Q: The target is a DUF5034 domain-containing protein from Catalimonadaceae, possibly just one domain of it: MKDVLRVSLTLLLLLNVGCSGGDDCGSFKEQFVDIEGLTGANVALGGSYSNFVELGEGATVAYTEFGIRAMPETTYRSETAEVSGGFQAFACSPPAPQPSEEIADIAVFSSSPYAQASSSKVFAAGDTLNSIIKIYEPYSGRIVGLPDLFMDENLMASDYPFTLQLVSEPREAAEHQFTVHYRLTNGEFYQFTTDAITITP

The starting design is an 82-residue minibinder: MSGLEAYKQLMRTIKKHFMGQYPSKEEVIADLKEYLKNSQAILDKLDADDNEGAAEIKKRWKKWEKRRQRLGQFLLEELENQ

The two are predicted to dock like this:
Amino acid sequence: MKDVLRVSLTLLLLLNVGCSGGDDCGSFKEQFVDIEGLTGANVALGGSYSNFVELGEGATVAYTEFGIRAMPETTYRSETAEVSGGFQAFACSPPAPQPSEEIADIAVFSSSPYAQASSSKVFAAGDTLNSIIKIYEPYSGRIVGLPDLFMDENLMASDYPFTLQLVSEPREAAEHQFTVHYRLTNGEFYQFTTDAITITP
Amino acid sequence: MSGLEAYKQLMRTIKKHFMGQYPSKEEVIADLKEYLKNSQAILDKLDADDNEGAAEIKKRWKKWEKRRQRLGQFLLEELENQ
């Protein structure tokens, strides 16, 4: 009698747990990424994009081992979608957040002149350095010159970090404080300025 | 694992990796492989669903899921070729 009651009570509990599973996930929702800022730092590349070490004020690094790591600051906006039938079952497995804003421009500047070793060209302090910057933008899966990033299609703003690297050897060691501009097509503008760092040939 | 949960796992892995705060290389590789498996399962479920009323939602979801798969695969290849 006690064993029958225990089995019956256990079976009822198991049935209740099974019935309350995926059916109670509420409405299907989509999430959208909203960019609210940009932060970043100087980094030393550990021989690949997979091992970055942050560099502090006054560090010295060869241009080939140097990068600027940028991190978009984000929030998420949720929207309830009116769906029915079998698709409503996905309410327990909602999609990942998706981009909703487009990038208009990314630009890099230095507090100091940048003289190229390969030519007589000198970028003055405050000149855009984009023509000597390559970007690793992981959301697009591209490693390209920064001027080329926007040639083929609009780039959606994402919450993934990206990395900027110098592709031109400096003529001499010099101290630089870099500023990165990040502009969206909706007119939003974000920026950061790095610690001062010495870039060597 | 839900799409949102898989996304959070991928984003945490990428951020730790890019911040130099990652666990071992082997753990990043294992996390990426698990993500890619879960992401493909989501795409297979979406392909099997025949609800025409959700066509635009499915189109957007597939687009960004495939983009994330490309990122995960790219990072996996980078790590395995070190």
């Amino acid at each position: 009698m006690k064993d029958v009651l225990r089995v019956s009570l256990t079976l009822l509990l198991l049935l209740n747990v099974g019935c309350s599973g995926g059916d109670d996930c509420g409405s299907f929702k989509e999430q959208f990424v909203d960019i609210e800022g940009l932060t970043g730092a100087n980094v030393a590349l550990g021989g690949s994009y997979s091992n970055f070490v942050e560099l502090g004020e006054g560090a010295t690094v060869a241009y080939t081992e140097f990068g600027i790591r940028a991190m978009p600051e984000t929030t998420y906006r949720s929207e309830t979608a009116e769906v029915s039938g079998g698709f409503q079952a996905f309410a327990c497995s909602p999609p990942a957040p998706q981009p909703s804003e487009e990038i208009a421009d990314i630009a890099v500047f230095s507090s100091s002149p940048y003289a190229q070793a390969s030519s007589s060209k000198v970028f003055a302090a405050g000149d855009t350095l984009n023509s000597i910057i390559k970007i690793y933008e992981p959301y697009s899966g591209r490693i390209v010159g920064l001027p080329d990033l926007f040639m083929d299609e609009n780039l959606m703003a994402s919450d993934y970090p990206f990395t900027l690297q110098l592709v031109s050897e400096p003529r001499e060691a010099a101290e630089h404080q870099f500023t990165v501009h990040y502009r969206l097509t909706n007119g939003e503008f974000y920026q950061f300025t790095t610690d001062a760092i010495t870039i060597t040939p | 694992m839900s799409g949102l949960e898989a996304y959070k796992q991928l984003m945490r892995t990428i951020k730790k990796h890019f911040m130099g705060q990652y666990p071992s290389k082997e753990e990043v590789i294992a996390d990426l492989k698990e993500y890619l498996k879960n992401s493909q399962a989501i795409l297979d479920k979406l392909d099997a669903d025949d609800n025409e009323g959700a066509a635009e939602i499915k189109k957007r979801w597939k687009k960004w899921e495939k983009r994330r798969q490309r990122l995960g695969q790219f990072l996996l290849e980078e790590l395995e070729n070190q």

What is the site like?

A: It is rich in aromatics and prolines. The binder's first helix lies along target P94 to P97, Y76 and D159 to P161, while its third meets target F28, E30, F87 and F90. All structures and binding effects here come from computation, not measurement.

Q: What does L4Q do to the binder?

A: L4, in the first helix, rests against target P97 and makes a backbone hydrogen bond with P94. The mutation is predicted to be harmless. Glutamine keeps that bond and adds one to target Q31, perhaps offsetting the lost P97 contact. The starting design remains the running best.

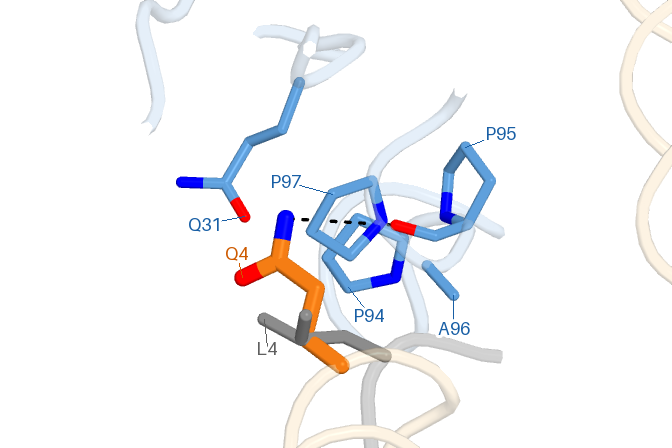
L4Q, with the old side chain gray, the new one orange, and target Q31, P94 and P97 blue. Here and below, any dashes link polar atoms that lie close in one sampled model; the text goes by what most predictions agree on, which may be fewer bonds.

Q: And R67Q/R68V, in the third helix?

A: R67 grazes target Y139 and E153; R68 grazes A96, P97, Y139 and Y160. This pair is predicted to be harmful. Q67 still brushes Y139, but V68 has no steady contact. Lost reach or lost charge could be responsible, at either position.

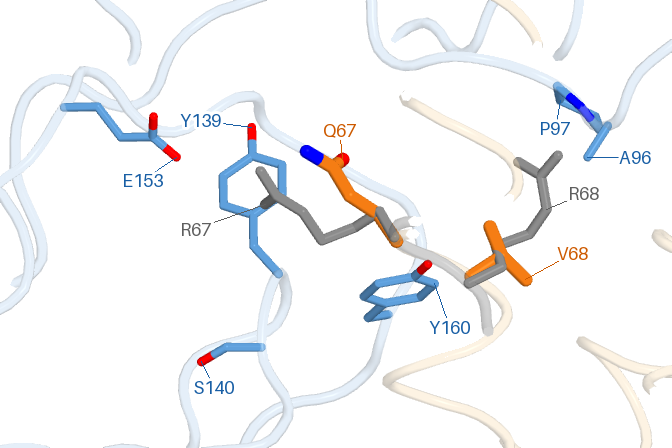
R67Q/R68V near target P97, Y139, E153 and Y160.

Q: What about Y7E/E78D?

A: Y7, in the first helix, lies against target Y76, A96 and P97 and hydrogen-bonds to D159. E78, in the third, has no steady partner. The prediction is very harmful, and the binder's placement becomes uncertain. Losing the well-connected ring is the likelier cause, though it is not isolated.

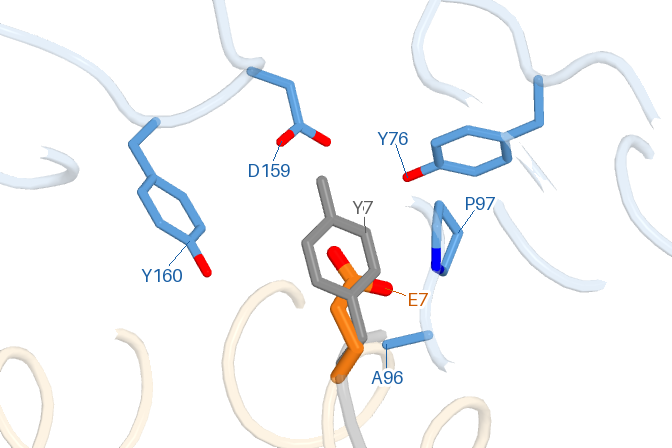
Y7E beside target Y76, A96, P97 and D159.

Q: How does V28E fare?

A: Binder V28, in the second helix, makes no lasting target contact. Glutamate is predicted to be helpful, and this design becomes the running best. E28 only brushes target Y49, which hardly explains the gain. Elsewhere, binder R60 and W61 gain hydrogen bonds to target Q98 and E30, so the effect may be indirect.

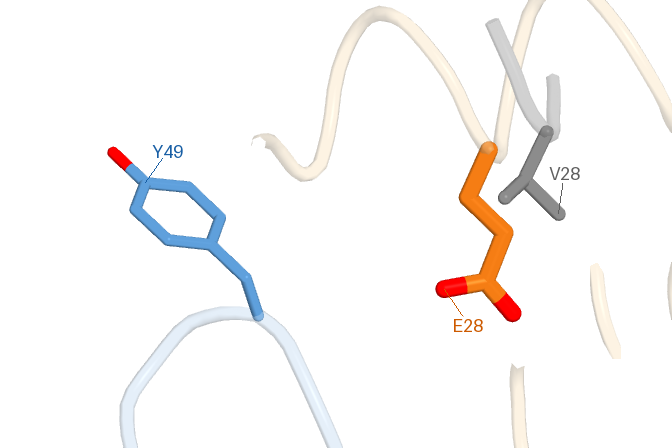
V28E near target Y49.

Q: With E28 carried forward, what does F74K do?

A: F74, in the third helix, leans on target Y136. Replacing it is predicted to be harmless. Lysine hydrogen-bonds to the backbone of target G141, plausibly a fair trade for the ring contact. The running best stands.

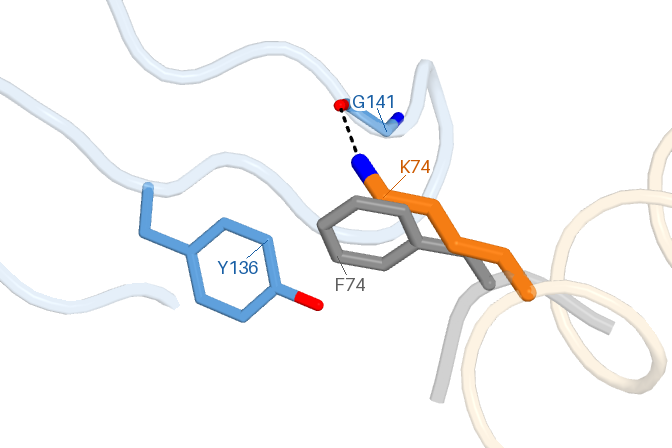
F74K with target Y136 and G141.

Q: What of Y7D/G53L?

A: Y7 now hydrogen-bonds to target Y76 as well as D159, and loop residue G53 skims target S84. Together the mutations are predicted to be very harmful. Neither new residue holds a contact, the binder shifts, and its G3 and L4 lose their backbone bonds to target P94. The tyrosine may be what seats this end of the helix, although G53L could contribute.

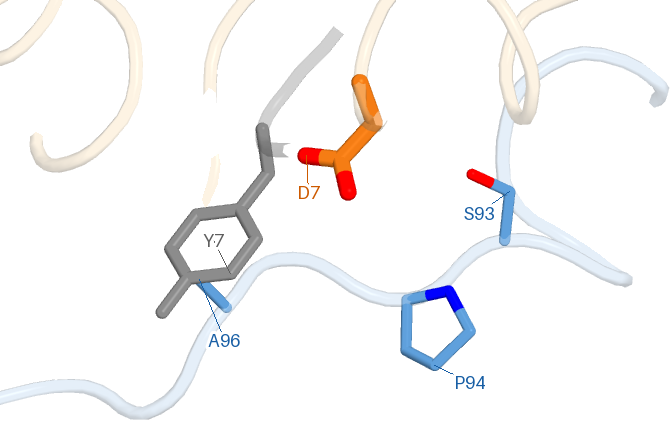
Y7D near target S93, P94 and A96, with the old binder overlaid on the new pose.

Q: And E28S?

A: Binder E28 has just its light touch on target Y49. Serine is predicted to be harmful, and it loses that touch. Since valine also trails glutamate, length or negative charge may matter here, but the contacts do not settle it.

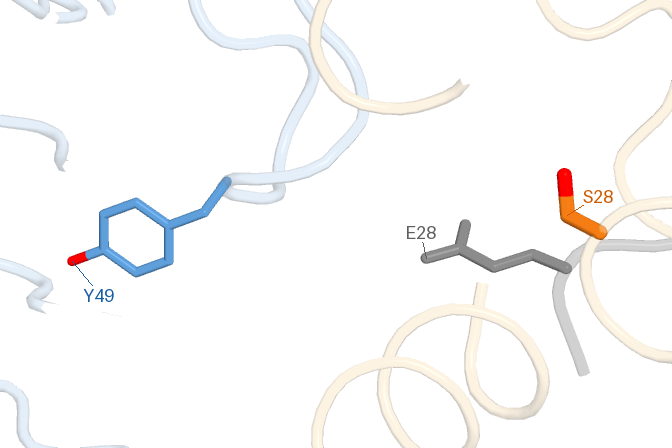
E28S near target Y49.

Q: What happens with I57V?

A: I57, in the third helix, sits against target F28. The predicted effect is harmless, leaving the running best unchanged. Valine keeps F28 and also meets target E30, so a slightly smaller branched side chain seems sufficient.

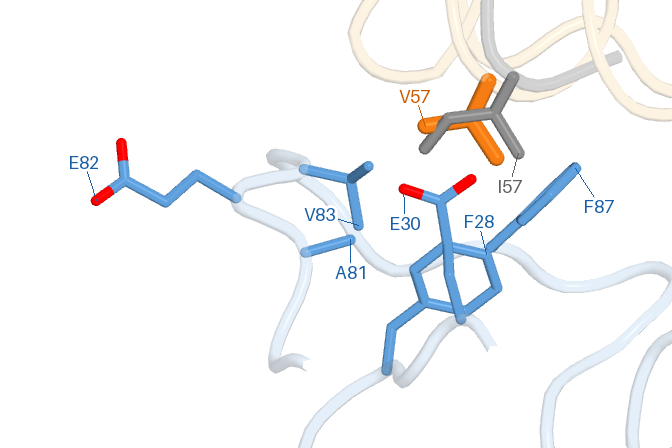
I57V among target F28, E30, V83 and F87.

Q: How about P23V/K58F?

A: Loop residue P23 has no steady target contact, while K58, in the third helix, lies against target F90. This pair is predicted to be harmless, and it is not carried forward. V23 stays clear, and F58 meets target F28 and F90. Binder W61 loses F28, however, so the new ring may merely redistribute the packing.

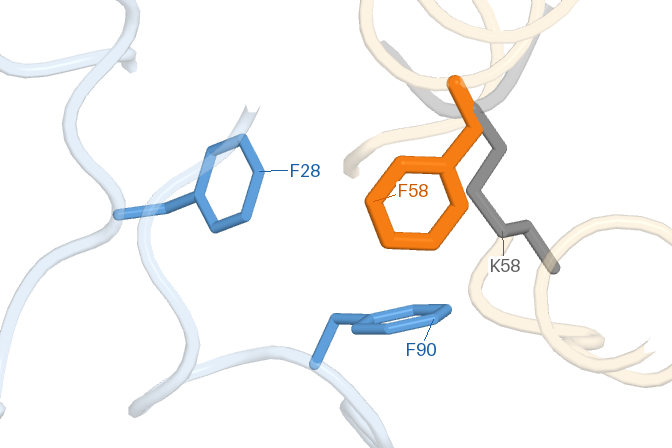
K58F beside target F28 and F90.

Q: What does I57A/F74K give?

A: I57 contacts target F28, and F74 contacts target Y136. The combination is predicted to be very harmful. A57 loses F28 and only skims target V83 and F87; K74 just grazes Y136 and G141. Because F74K alone is tolerated, the likely cause is alanine being too small, by itself or together with the lysine.

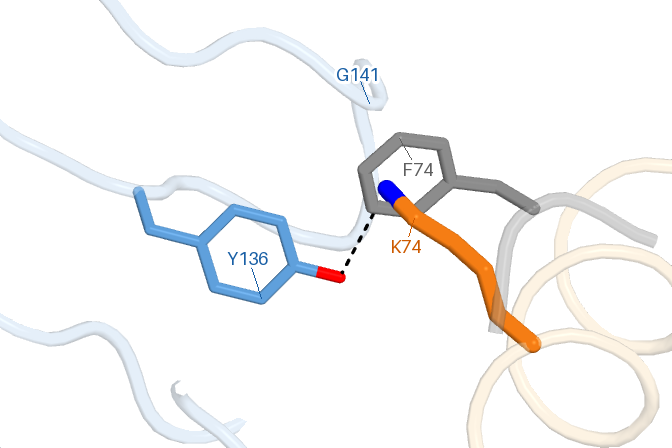
F74K with target Y136 and G141.

Q: And W61S?

A: W61, in the third helix, spans target F28, E30, F90 and P95 and hydrogen-bonds to E30. This mutation is predicted to be harmful. Serine retains only a faint contact with P95, presumably because it cannot cover the aromatic and proline surface that the broad indole does.

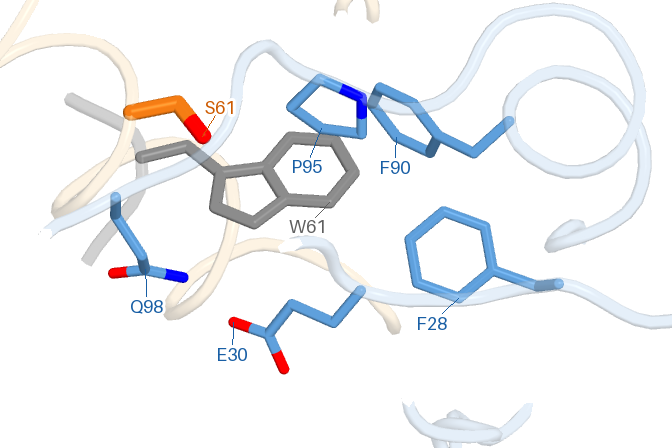
W61S among target F28, E30, F90 and P95.

Q: What about Y7R/D50G?

A: Y7 engages target Y76, A96, P97 and D159; binder D50, in a loop, has no steady partner. The predictions mark this design as very harmful. G50 makes no contact, R7 hydrogen-bonds to the backbone of target S93, and the binder shifts, losing its backbone bonds to P94. Length and positive charge apparently cannot replace the ring, though D50G may share the blame.

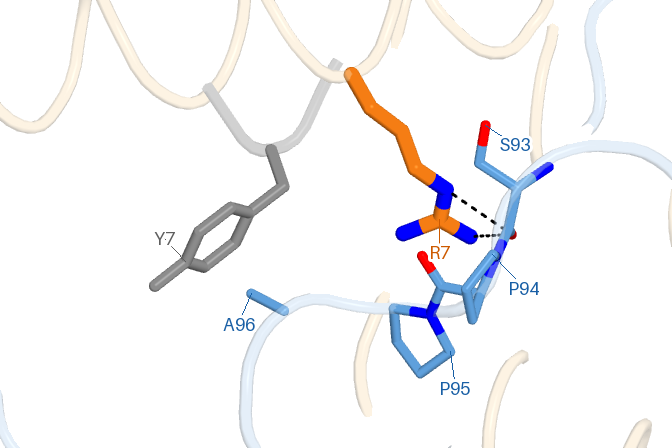
Y7R near target S93 to A96, with the old binder overlaid on the new pose.

Q: How does A54L do?

A: A54, in the loop before the third helix, touches target V83. Leucine is predicted to be harmful. It keeps V83 and adds target F90, but far away, binder F18 loses target Y136 and P138, and M19 loses R69. The extra bulk may tilt the binder off that end of the site.

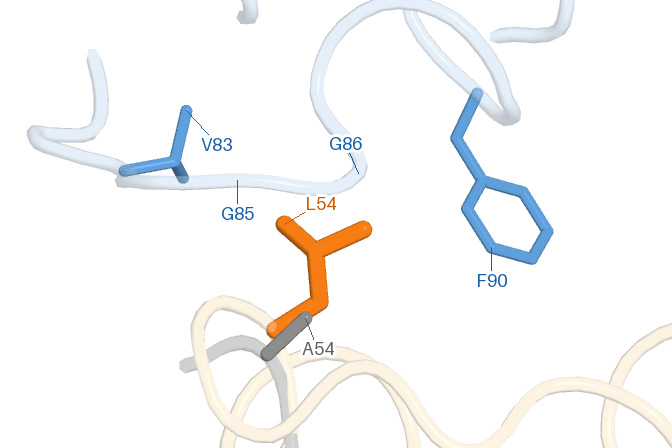
A54L near target V83, G86 and F90.

Q: And L10K/K25M?

A: L10, in the first helix, grazes target Y160, and K25, in the second, rests on target Y49. A harmful effect is predicted. Neither replacement keeps a steady contact, and the backbone bonds to target P94 disappear. Either mutation might be unsettling the first helix.

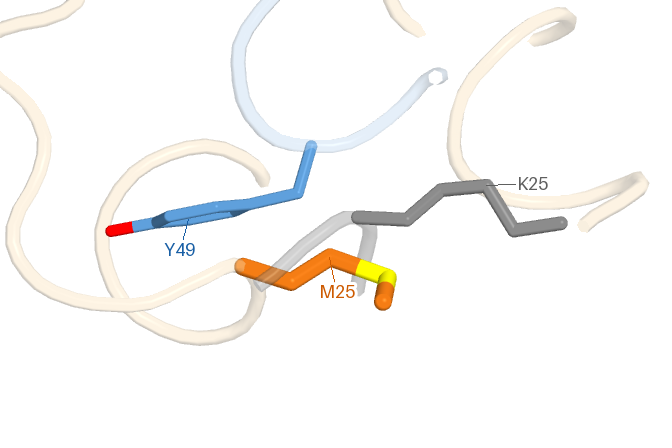
K25M near target Y49.

Q: What does R68Y/E78R do?

A: R68 lightly touches target A96, P97 and Y160, while E78 has no steady contact. The pair is predicted to be very helpful and becomes the running best. Y68 sits against target A96 and hydrogen-bonds to the backbone of P97; R78 brushes Y136. Binder L4 and Y7 also gain hydrogen bonds to target P95 and S158. A ring with a hydroxyl plausibly suits this proline-rich loop, but neither mutation is tested alone.

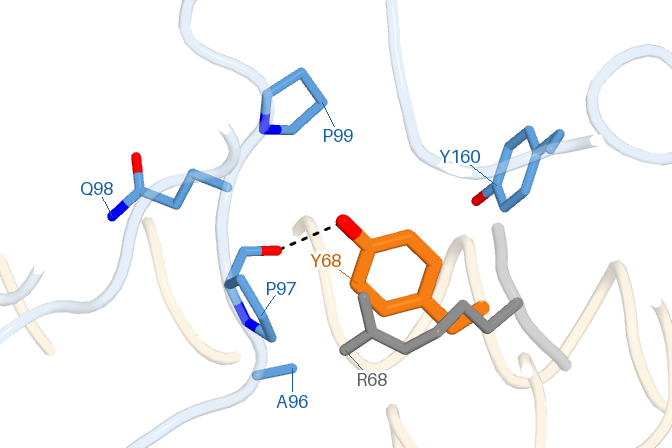
R68Y beside target A96, P97 and Y160.

Q: Which design is best overall?

A: The one carrying V28E/R68Y/E78R, with a confidently modelled interface and far better predicted binding than the start: MSGLEAYKQLMRTIKKHFMGQYPSKEEEIADLKEYLKNSQAILDKLDADDNEGAAEIKKRWKKWEKRYQRLGQFLLERLENQ

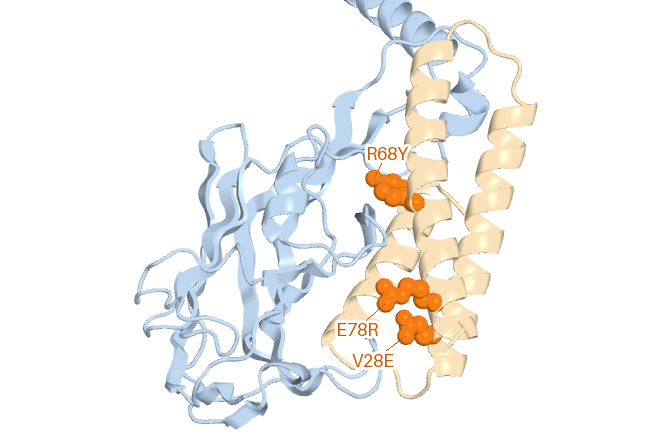
The final complex, with the target pale blue, the binder pale orange, and side chains that differ from the start as orange spheres.

Q: What does this target want from a binder?

A: The predictions favor aromatic side chains along the target's P94 to P97 loop: Y7, W61 and, paired with R78, Y68. They also favor backbone bonds from binder G3 and L4 to target P94, a branched hydrophobic residue at binder position 57 against target F28, a small one at 54, and glutamate at 28. Binder F18 covers target F52, Y136, P138 and P161 in the model, though it is never varied. Binder positions 4, 23, 58 and 74 tolerate the replacements tried.

The predictions disfavor serine at 61 or 28 and leucine at 54. They also argue against charged residues at 7, alanine at 57, R67Q/R68V and L10K/K25M, though that evidence comes only from paired mutations.